# Substitutions in an antibody Fv directed at an I36 family protein

The target was a peptidase inhibitor family I36 protein from Actinomycetes.

Target sequence: MTKKLHAALVTAAAAAALLAAPGASAQAVADGYDRCPADHYCLFSGLDGTGDIVALQDDTPNLAAVGMDDRAKSDWNRTGYWINLWSDADYTGCMAVTSPGGKGNFFSSFRDFFSSVEIDEPNGMSC

Starting Fv, with each chain numbered sequentially: VH: EVQLQQSGPELEKPGASVKISCKASGYTFTGYQINWVKQSNGKSLEWIGNIEPLLGVTSYNQKFKGRATLTVDKSSSTAYMQLKSLTSEDSAVYYCARADLNQPYFAYWGQGTTLTVSS VL: DIQMTQSPASLSASVGETVTITCRASKNINNYLAWYQQKQGKSPQLLVYNANNLKEGVPSRFSGSGSGTQFSLKINSLQPEDFGSYYCQHYYDDLYTFGGGTKLEIK

Computed backbone of the complex, before any changes:
Amino acid sequence: MTKKLHAALVTAAAAAALLAAPGASAQAVADGYDRCPADHYCLFSGLDGTGDIVALQDDTPNLAAVGMDDRAKSDWNRTGYWINLWSDADYTGCMAVTSPGGKGNFFSSFRDFFSSVEIDEPNGMSC
Amino acid sequence: EVQLQQSGPELEKPGASVKISCKASGYTFTGYQINWVKQSNGKSLEWIGNIEPLLGVTSYNQKFKGRATLTVDKSSSTAYMQLKSLTSEDSAVYYCARADLNQPYFAYWGQGTTLTVSS
Amino acid sequence: DIQMTQSPASLSASVGETVTITCRASKNINNYLAWYQQKQGKSPQLLVYNANNLKEGVPSRFSGSGSGTQFSLKINSLQPEDFGSYYCQHYYDDLYTFGGGTKLEIK
């Protein structure tokens, strides 16, 4: 597994209907997980893939630089790699991991908690 | 290879306490939640509670609050469930199961621990 | 609390038939539902997660569907190894409840 992925920042500040198909009015697709591009790790500021989104392809030492520091409540890992999530910037503090393909809401204790992200670094470090 | 190895069968009397262990291997123990599940009469499944080992945060099914206590020993990668004030209704198979940070479904299960409570 | 109503409680079918097991949630749980298979004397094993995602290694004759409050597990072309018990489980918002289970027996 290599760390040669490049960051691709996707920022959605408004709950706009990005790519709603005709007849999909009941699905609220614009604010859901479907905004996460393939091969990206996406963090969402709301539950269930709602709110602001950042889409990452590379290690991100400071989520504040992309507007997601201490704000993420859900994610979707479309990268195929393991993801380390750190409580502090620069891959420090307490660490948690999420598996390839994982999608869903963080446990309540880990919402609004993370400040940096490593892709393809399933390390056992913790508090 | 992710593995959850539970302690062996337990035989107890009413009013006693029991502590069941779940030793984890093959993954970063503190990065995942450990859930406990009771199976009665070989059919009914009930969630007992969970513990997040990194912060030690616990949540309990209301039915088990005050009787079940979930703990971890991070140095041995082992989760524990203690049940106190046992009755015959506590006779069951008990499982531990791992949930990922954002995938709270149970992809990995221990082999189960049979508890028999009889007079 | 979110209740899970699973039906039928038991089901008999022949090899080669298609069967469907259903779960109804008392509240909207989006797609936060898993299906488990439990064979006699074994731990439950995950089949489907997030309503419609098949776990790696599970035969493609299994499929999950539904969202919101209505969910189904379908087994096409039933095989002898498919008998056992099946359970749905929600995991919406830090709450966990299993359905009552379905015992699938092969005629």
């Amino acid at each position: 597994m290599t760390k040669k992925l490049h960051a691709a920042l996707v920022t959605a500040a408004a709950a706009a209907a990005l790519l709603a198909a005709p007849g999909a009015s009941a699905q609220a697709v614009a604010d859901g997980y479907d905004r996460c591009p393939a091969d990206h790790y996406c963090l969402f500021s709301g539950l269930d893939g709602t709110g602001d989104i950042v889409a990452l392809q590379d290690d991100t030492p400071n989520l504040a630089a992309v507007g997601m520091d201490d704000r993420a409540k859900s994610d979707w890992n479309r990268t195929g790699y393991w993801i380390n999530l750190w409580s502090d910037a620069d891959y420090t503090g307490c660490m948690a991991v999420t598996s390839p393909g994982g999608k869903g809401n963080f446990f309540s204790s880990f919402r609004d908690f993370f400040s940096s992200v490593e892709i393809d670094e399933p390390n056992g470090m913790s508090c | 290879e992710v593995q959850l190895q539970q302690s062996g069968p337990e035989l107890e009397k009413p009013g006693a306490s029991v502590k069941i262990s779940c030793k984890a291997s093959g993954y970063t123990f503190t990065g995942y939640q450990i859930n406990w599940v009771k199976q009665s009469n070989g059919k009914s499944l009930e969630w007992i509670g969970n513990i997040e080992p990194l912060l030690g945060v616990t949540s309990y099914n209301q039915k088990f609050k005050g009787r079940a206590t979930l703990t971890v020993d991070k140095s041995s990668s082992t989760a524990y469930m203690q049940l106190k004030s046992l009755t015959s209704e506590d006779s069951a198979v008990y499982y531990c199961a791992r949930a990922d940070l954002n995938q709270p479904y149970f992809a990995y299960w221990g082999q189960g621990t049979t508890l028999t409570v009889s007079s | 609390d979110i209740q899970m109503t699973q039906s039928p409680a038991s089901l008999s079918a022949s090899v080669g038939e298609t069967v469907t097991i259903t779960c109804r949630a008392s509240k909207n749980i989006n797609n936060y539902l898993a299906w488990y298979q439990q064979k006699q004397g074994k731990s439950p094993q995950l089949l489907v997660y997030n309503a419609n995602n098949l776990k790696e290694g599970v035969p493609s004759r299994f499929s999950g569907s539904g969202s919101g409050t209505q969910f189904s597990l379908k087994i096409n072309s039933l095989q002898p190894e498919d008998f056992g018990s099946y359970y749905c489980q929600h995991y919406y918002d830090d709450l966990y409840t299993f359905g009552g289970g379905t015992k699938l027996e092969i005629k």

All structures and binding effects here were computational predictions, not measurements.

1. Light-chain Y32G made the Fv less likely to bind, by the model. In CDR-L1, Tyr32 had lain against target Asp48 and hydrogen-bonded to it and to target Tyr33. Glycine has no side chain to do either, which probably explained why the candidate could not be placed reliably.

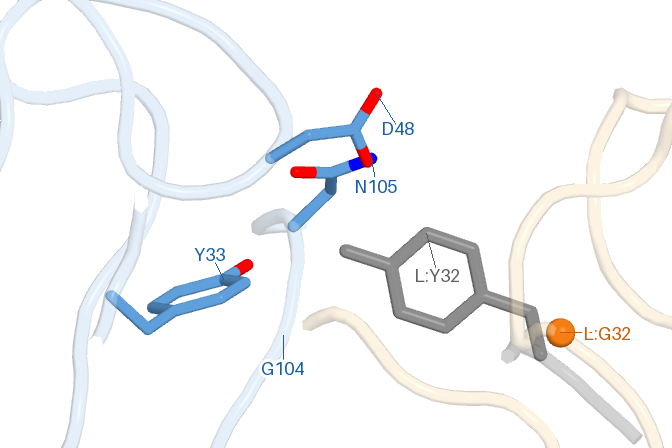
Light-chain Y32G, laid onto the parent's pose near target Tyr33 and Asp48, with the old side chain gray, the new residue orange and the target blue. Only one of the repeated predictions is pictured each time, with dashes for its possible hydrogen bonds; the discussion ignores those that don't recur across predictions.

2. Heavy-chain L54W, N102Q and Q103S together came out behind in the prediction, with no dependable pose. Leu54 in CDR-H2 had rested on target Cys94, Phe110 and Cys127. In CDR-H3, Asn102 had hydrogen-bonded to target Asp75 and Thr98, and Gln103 to Ser99. Added bulk at 54 or altered reach in the polar pair could have been responsible.

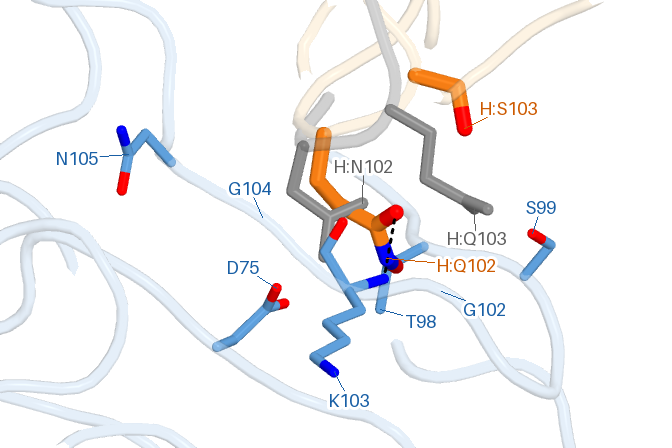
Heavy-chain N102Q and Q103S beside target Asp75, Thr98 and Ser99.

3. With heavy-chain L55F and N102K, predicted affinity fell and the pose was again uncertain. Leu55 had contacted target Ser109 and Phe113. Lysine might seem a good partner for target Asp75, but it is longer than asparagine and cannot accept a hydrogen bond. Losing Asn102 again was suggestive, though neither substitution was isolated.

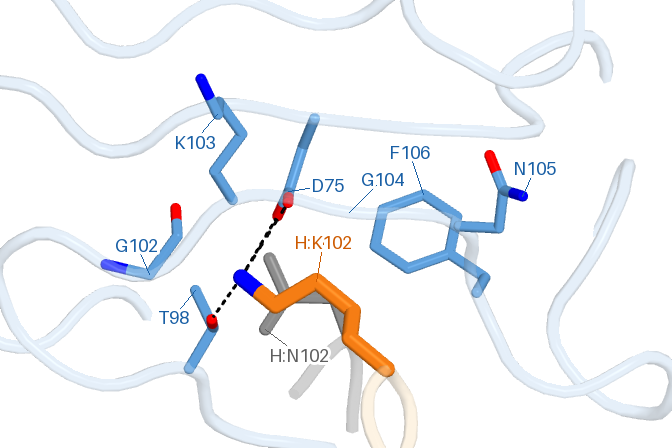
Heavy-chain N102K near target Asp75, Thr98 and Phe106.

4. Heavy-chain L54M left predicted affinity about unchanged. Methionine kept target Cys94 and Phe110, and exchanged Cys127 for Met95 and Phe113, while heavy-chain Thr30 lost its hydrogen bond to target Ser126. One flexible hydrophobic side chain apparently served as well as another, and the parent stayed.

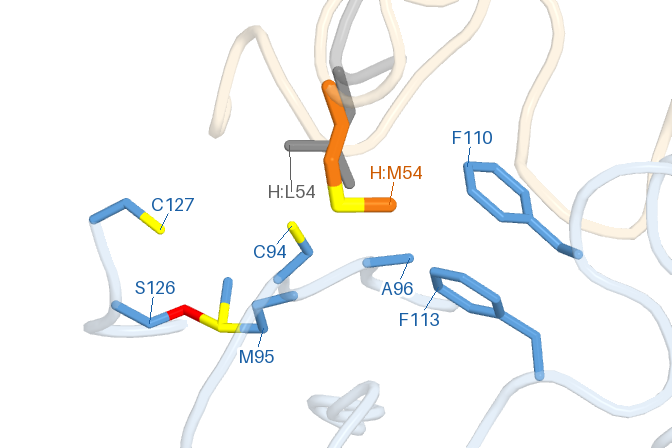
Heavy-chain L54M among target Cys94, Met95, Phe110 and Phe113.

5. Light-chain Y92E came out level with the parent in the prediction and was not kept. This CDR-L3 tyrosine had only grazed target Asp48, and glutamate only grazed Asn105, so the position seemed peripheral.

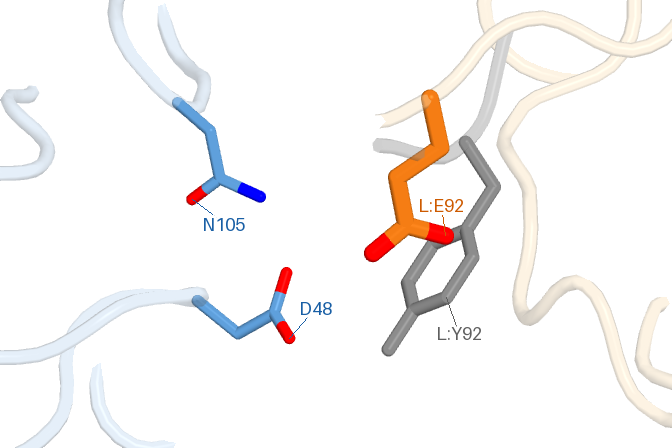
Light-chain Y92E near target Asp48 and Asn105.

6. The model found light-chain Y32R about as likely to bind as the parent, which was retained. A salt bridge to target Asp48 replaced the tyrosine's packing and hydrogen bonds. Taken with the glycine result, this suggested that the position needed to engage Asp48, by either chemistry.

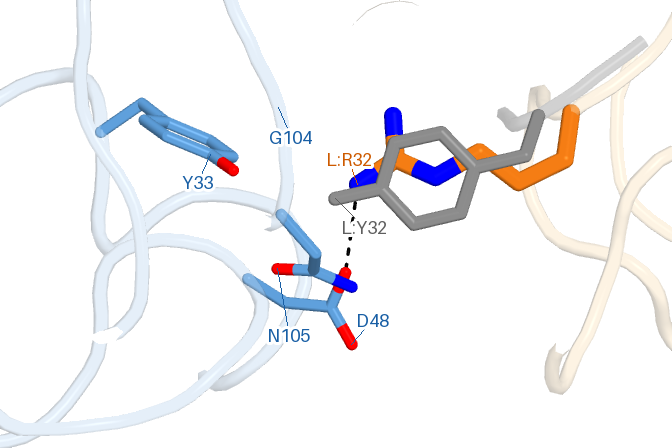
Light-chain Y32R beside target Asp48 and Tyr33.

7. Heavy-chain L101F raised predicted affinity and became the parent. Leu101 in CDR-H3 had sat among target Ala96, Phe106, Phe110 and Phe114, its backbone hydrogen-bonded to that of Phe107. Phenylalanine preserved all this and also packed against Leu85, Thr98 and Phe107. The larger ring probably filled this aromatic pocket more completely.

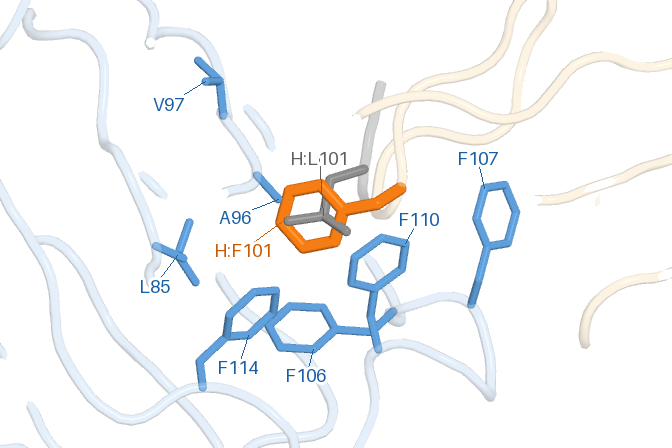
Heavy-chain L101F among target Leu85, Ala96, Phe106, Phe110 and Phe114.

8. Heavy-chain L54F and F101D with light-chain D94Y came out far behind in the prediction, and no reliable pose emerged. Burying a carboxylate in the phenylalanine pocket was the likeliest cause. However, light-chain Asp94 also gave up its hydrogen bond to target Ser108 and salt bridge to Arg111, and heavy-chain position 54 became bulkier.

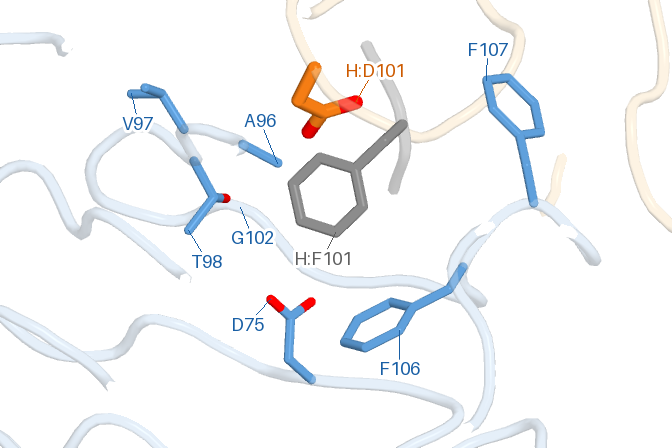
Heavy-chain F101D, laid onto the parent's pose near target Ala96, Phe106 and Phe107.

9. Predicted affinity dropped sharply with heavy-chain A99D and F101H plus light-chain Y96Q, which also lacked a credible pose. Heavy-chain Ala99 had just brushed target Phe107, and light-chain Tyr96 had made no consistent contact. Histidine's smaller, polar ring probably suited the pocket poorly, although the other substitutions may have disturbed the loops.

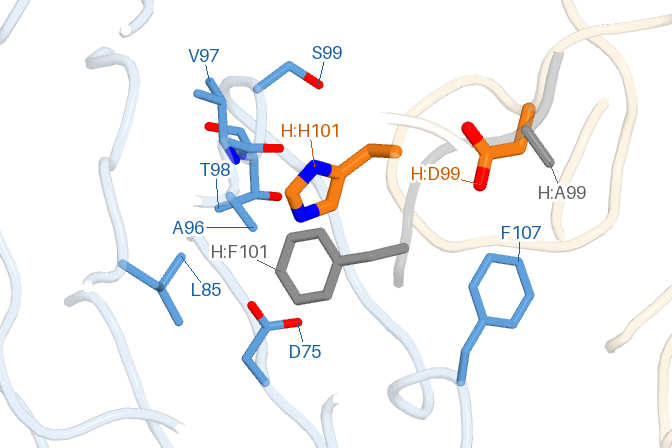
Heavy-chain F101H and A99D, laid onto the parent's pose near target Leu85, Ala96 and Phe107.

10. Heavy-chain T28N made no real difference to predicted affinity, so the parent stood. In CDR-H1, threonine's packing against target Met125 gave way to a hydrogen bond with the Gly124 backbone, apparently an even trade.

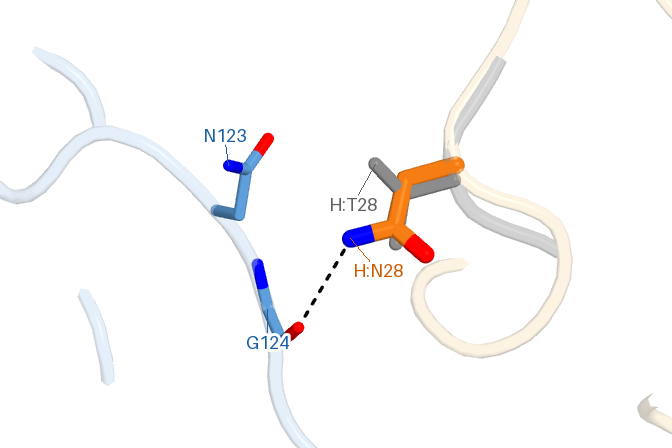
Heavy-chain T28N near target Asn123 and Gly124, with the parent laid onto the new pose.

11. Heavy-chain L54I and F101L with light-chain N30K roughly tied with the parent in the prediction and were set aside. Leu101 no longer reached target Leu85, and Ile54 lost Phe113. Light-chain Lys30 formed a salt bridge with target Asp48, which asparagine had scarcely contacted. That gain may have offset the smaller pocket residue.

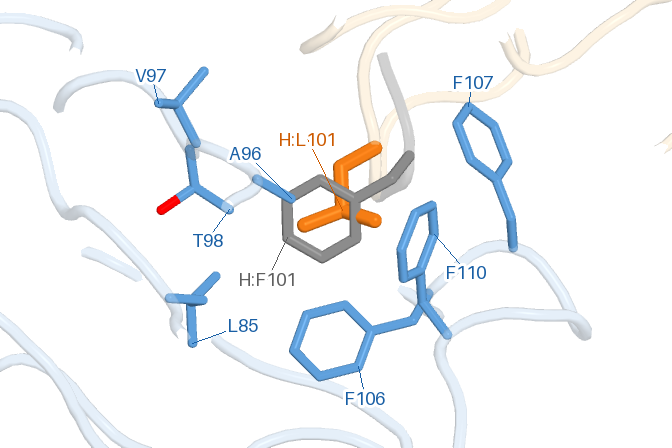
Heavy-chain F101L among target Leu85, Ala96, Phe106 and Phe110.

12. Heavy-chain F101I was less likely to bind, by the model. Isoleucine kept most pocket contacts and the backbone hydrogen bond, but fell short of target Leu85, as leucine had. Heavy-chain Asn102 also lost its hydrogen bond to target Thr98. Size and shape seemed to matter here as well as hydrophobicity.

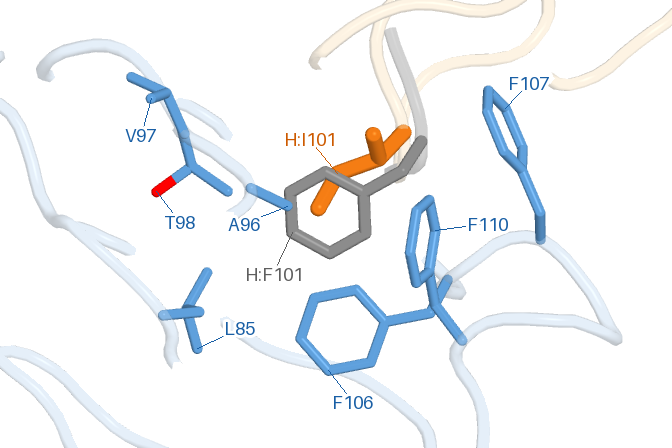
Heavy-chain F101I among target Leu85, Ala96, Thr98 and Phe106.

13. Heavy-chain Y32F and D100E came out ahead in the prediction, and both were carried forward. Tyr32 in CDR-H1 had only skimmed target Val97, whereas phenylalanine packed against Val97 and Trp82. Asp100 had made little contact in the parent, but the longer glutamate hydrogen-bonded to target Thr98 and to the side chain and backbone of Ser99. Either improved fit could have supplied the gain.

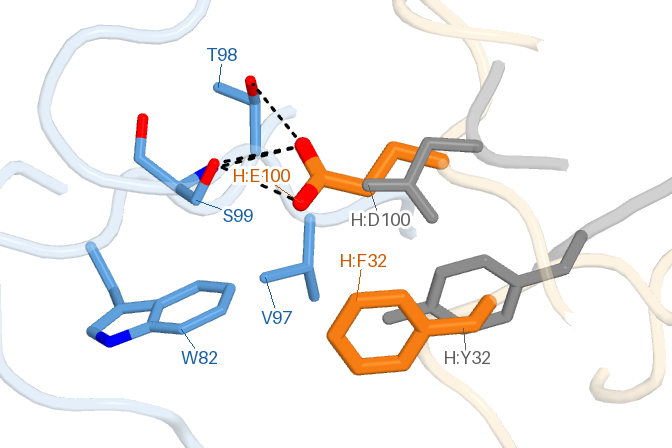
Heavy-chain D100E and Y32F beside target Trp82, Val97, Thr98 and Ser99.

14. Predicted affinity held steady with heavy-chain L54V, and the parent was unchanged. Valine kept target Cys94 and traded Met95 for Cys127, again suggesting that this patch tolerated different aliphatic side chains.

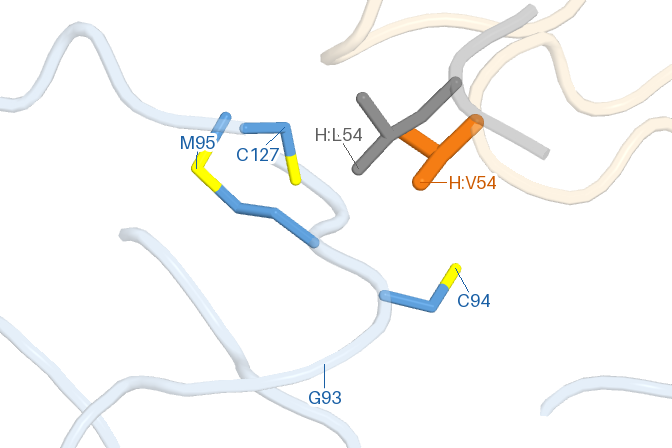
Heavy-chain L54V near target Cys94, Met95 and Cys127.

15. Combining heavy-chain T28W, E52P and L54V raised predicted affinity and gave a new parent. Trp28 lay against target Asn123 and Gly124, where threonine had made only glancing contact. Pro52 kept glutamate's contact with target Phe110, removing a charge beside that ring and perhaps stiffening CDR-H2. Val54 touched target Cys94, Phe110 and Cys127. Since L54V alone had been neutral, the gain probably involved one or both of the others.

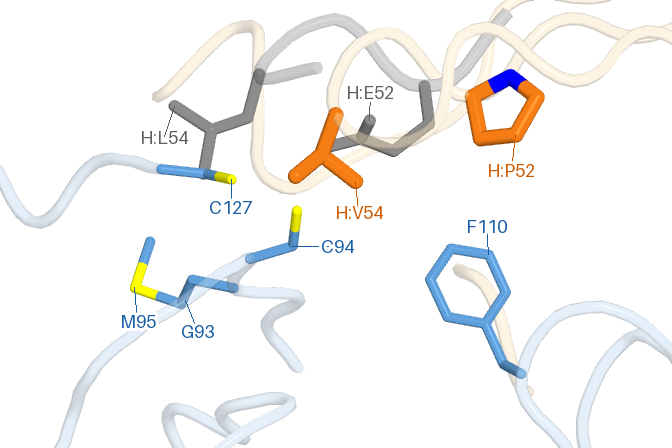
Heavy-chain L54V and E52P near target Cys94, Phe110 and Cys127.

16. Heavy-chain A107H with light-chain N30K and D93N left the Fv about as likely to bind, by the model, and none was kept. Heavy-chain 107 and light-chain 93 had no persistent target contact before or after. Light-chain Lys30 again formed a salt bridge with target Asp48, and the contacts did not explain why no gain followed.

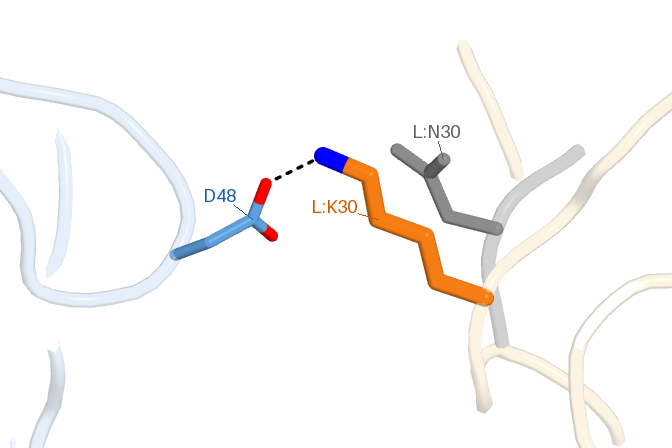
Light-chain N30K beside target Asp48.

Candidate 15 was the best overall, far ahead of the start in the prediction and with a confidently modelled interface. It carried heavy-chain T28W, Y32F, E52P, L54V, D100E and L101F, and an unchanged light chain.

Final Fv: VH: EVQLQQSGPELEKPGASVKISCKASGYWFTGFQINWVKQSNGKSLEWIGNIPPVLGVTSYNQKFKGRATLTVDKSSSTAYMQLKSLTSEDSAVYYCARAEFNQPYFAYWGQGTTLTVSS VL: DIQMTQSPASLSASVGETVTITCRASKNINNYLAWYQQKQGKSPQLLVYNANNLKEGVPSRFSGSGSGTQFSLKINSLQPEDFGSYYCQHYYDDLYTFGGGTKLEIK

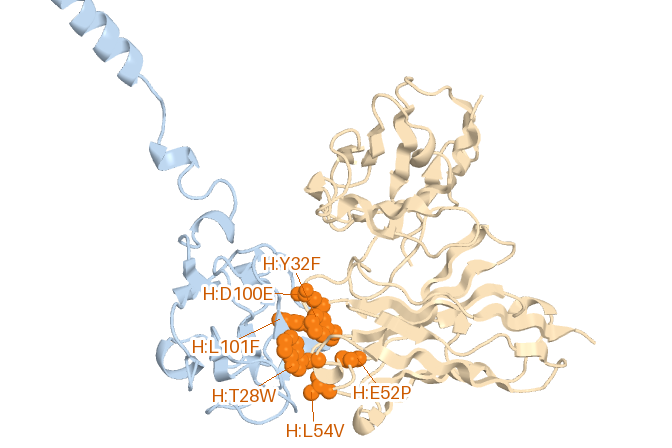
The final complex, with the target pale blue, the Fv pale orange and the side chains differing from the start as orange spheres.

Above all, the predictions favored phenylalanine at heavy-chain 101, filling the pocket of target Leu85, Ala96, Phe106, Phe110 and Phe114. Around it they favored polar heavy-chain partners: Glu100, Asn102 and Gln103 for target Asp75, Thr98 and Ser99. Modest hydrophobic residues at heavy-chain 52, 54 and 55 suited the surface around target Cys94 and Phe110, and aromatics at 28 and 32 covered Gly124 and Val97, though several of these arrived only in combination. On the light chain, tyrosine or arginine at 32 served target Asp48, and Asp94 held Ser108.

The model argued against glycine at light-chain 32 and smaller side chains at heavy-chain 101. Less certainly, because they were tried only alongside other substitutions, it disfavored polar residues at heavy-chain 101, aromatics at 54 or 55, and replacement of Asn102. New salt bridges to target Asp48 came with no net predicted gain.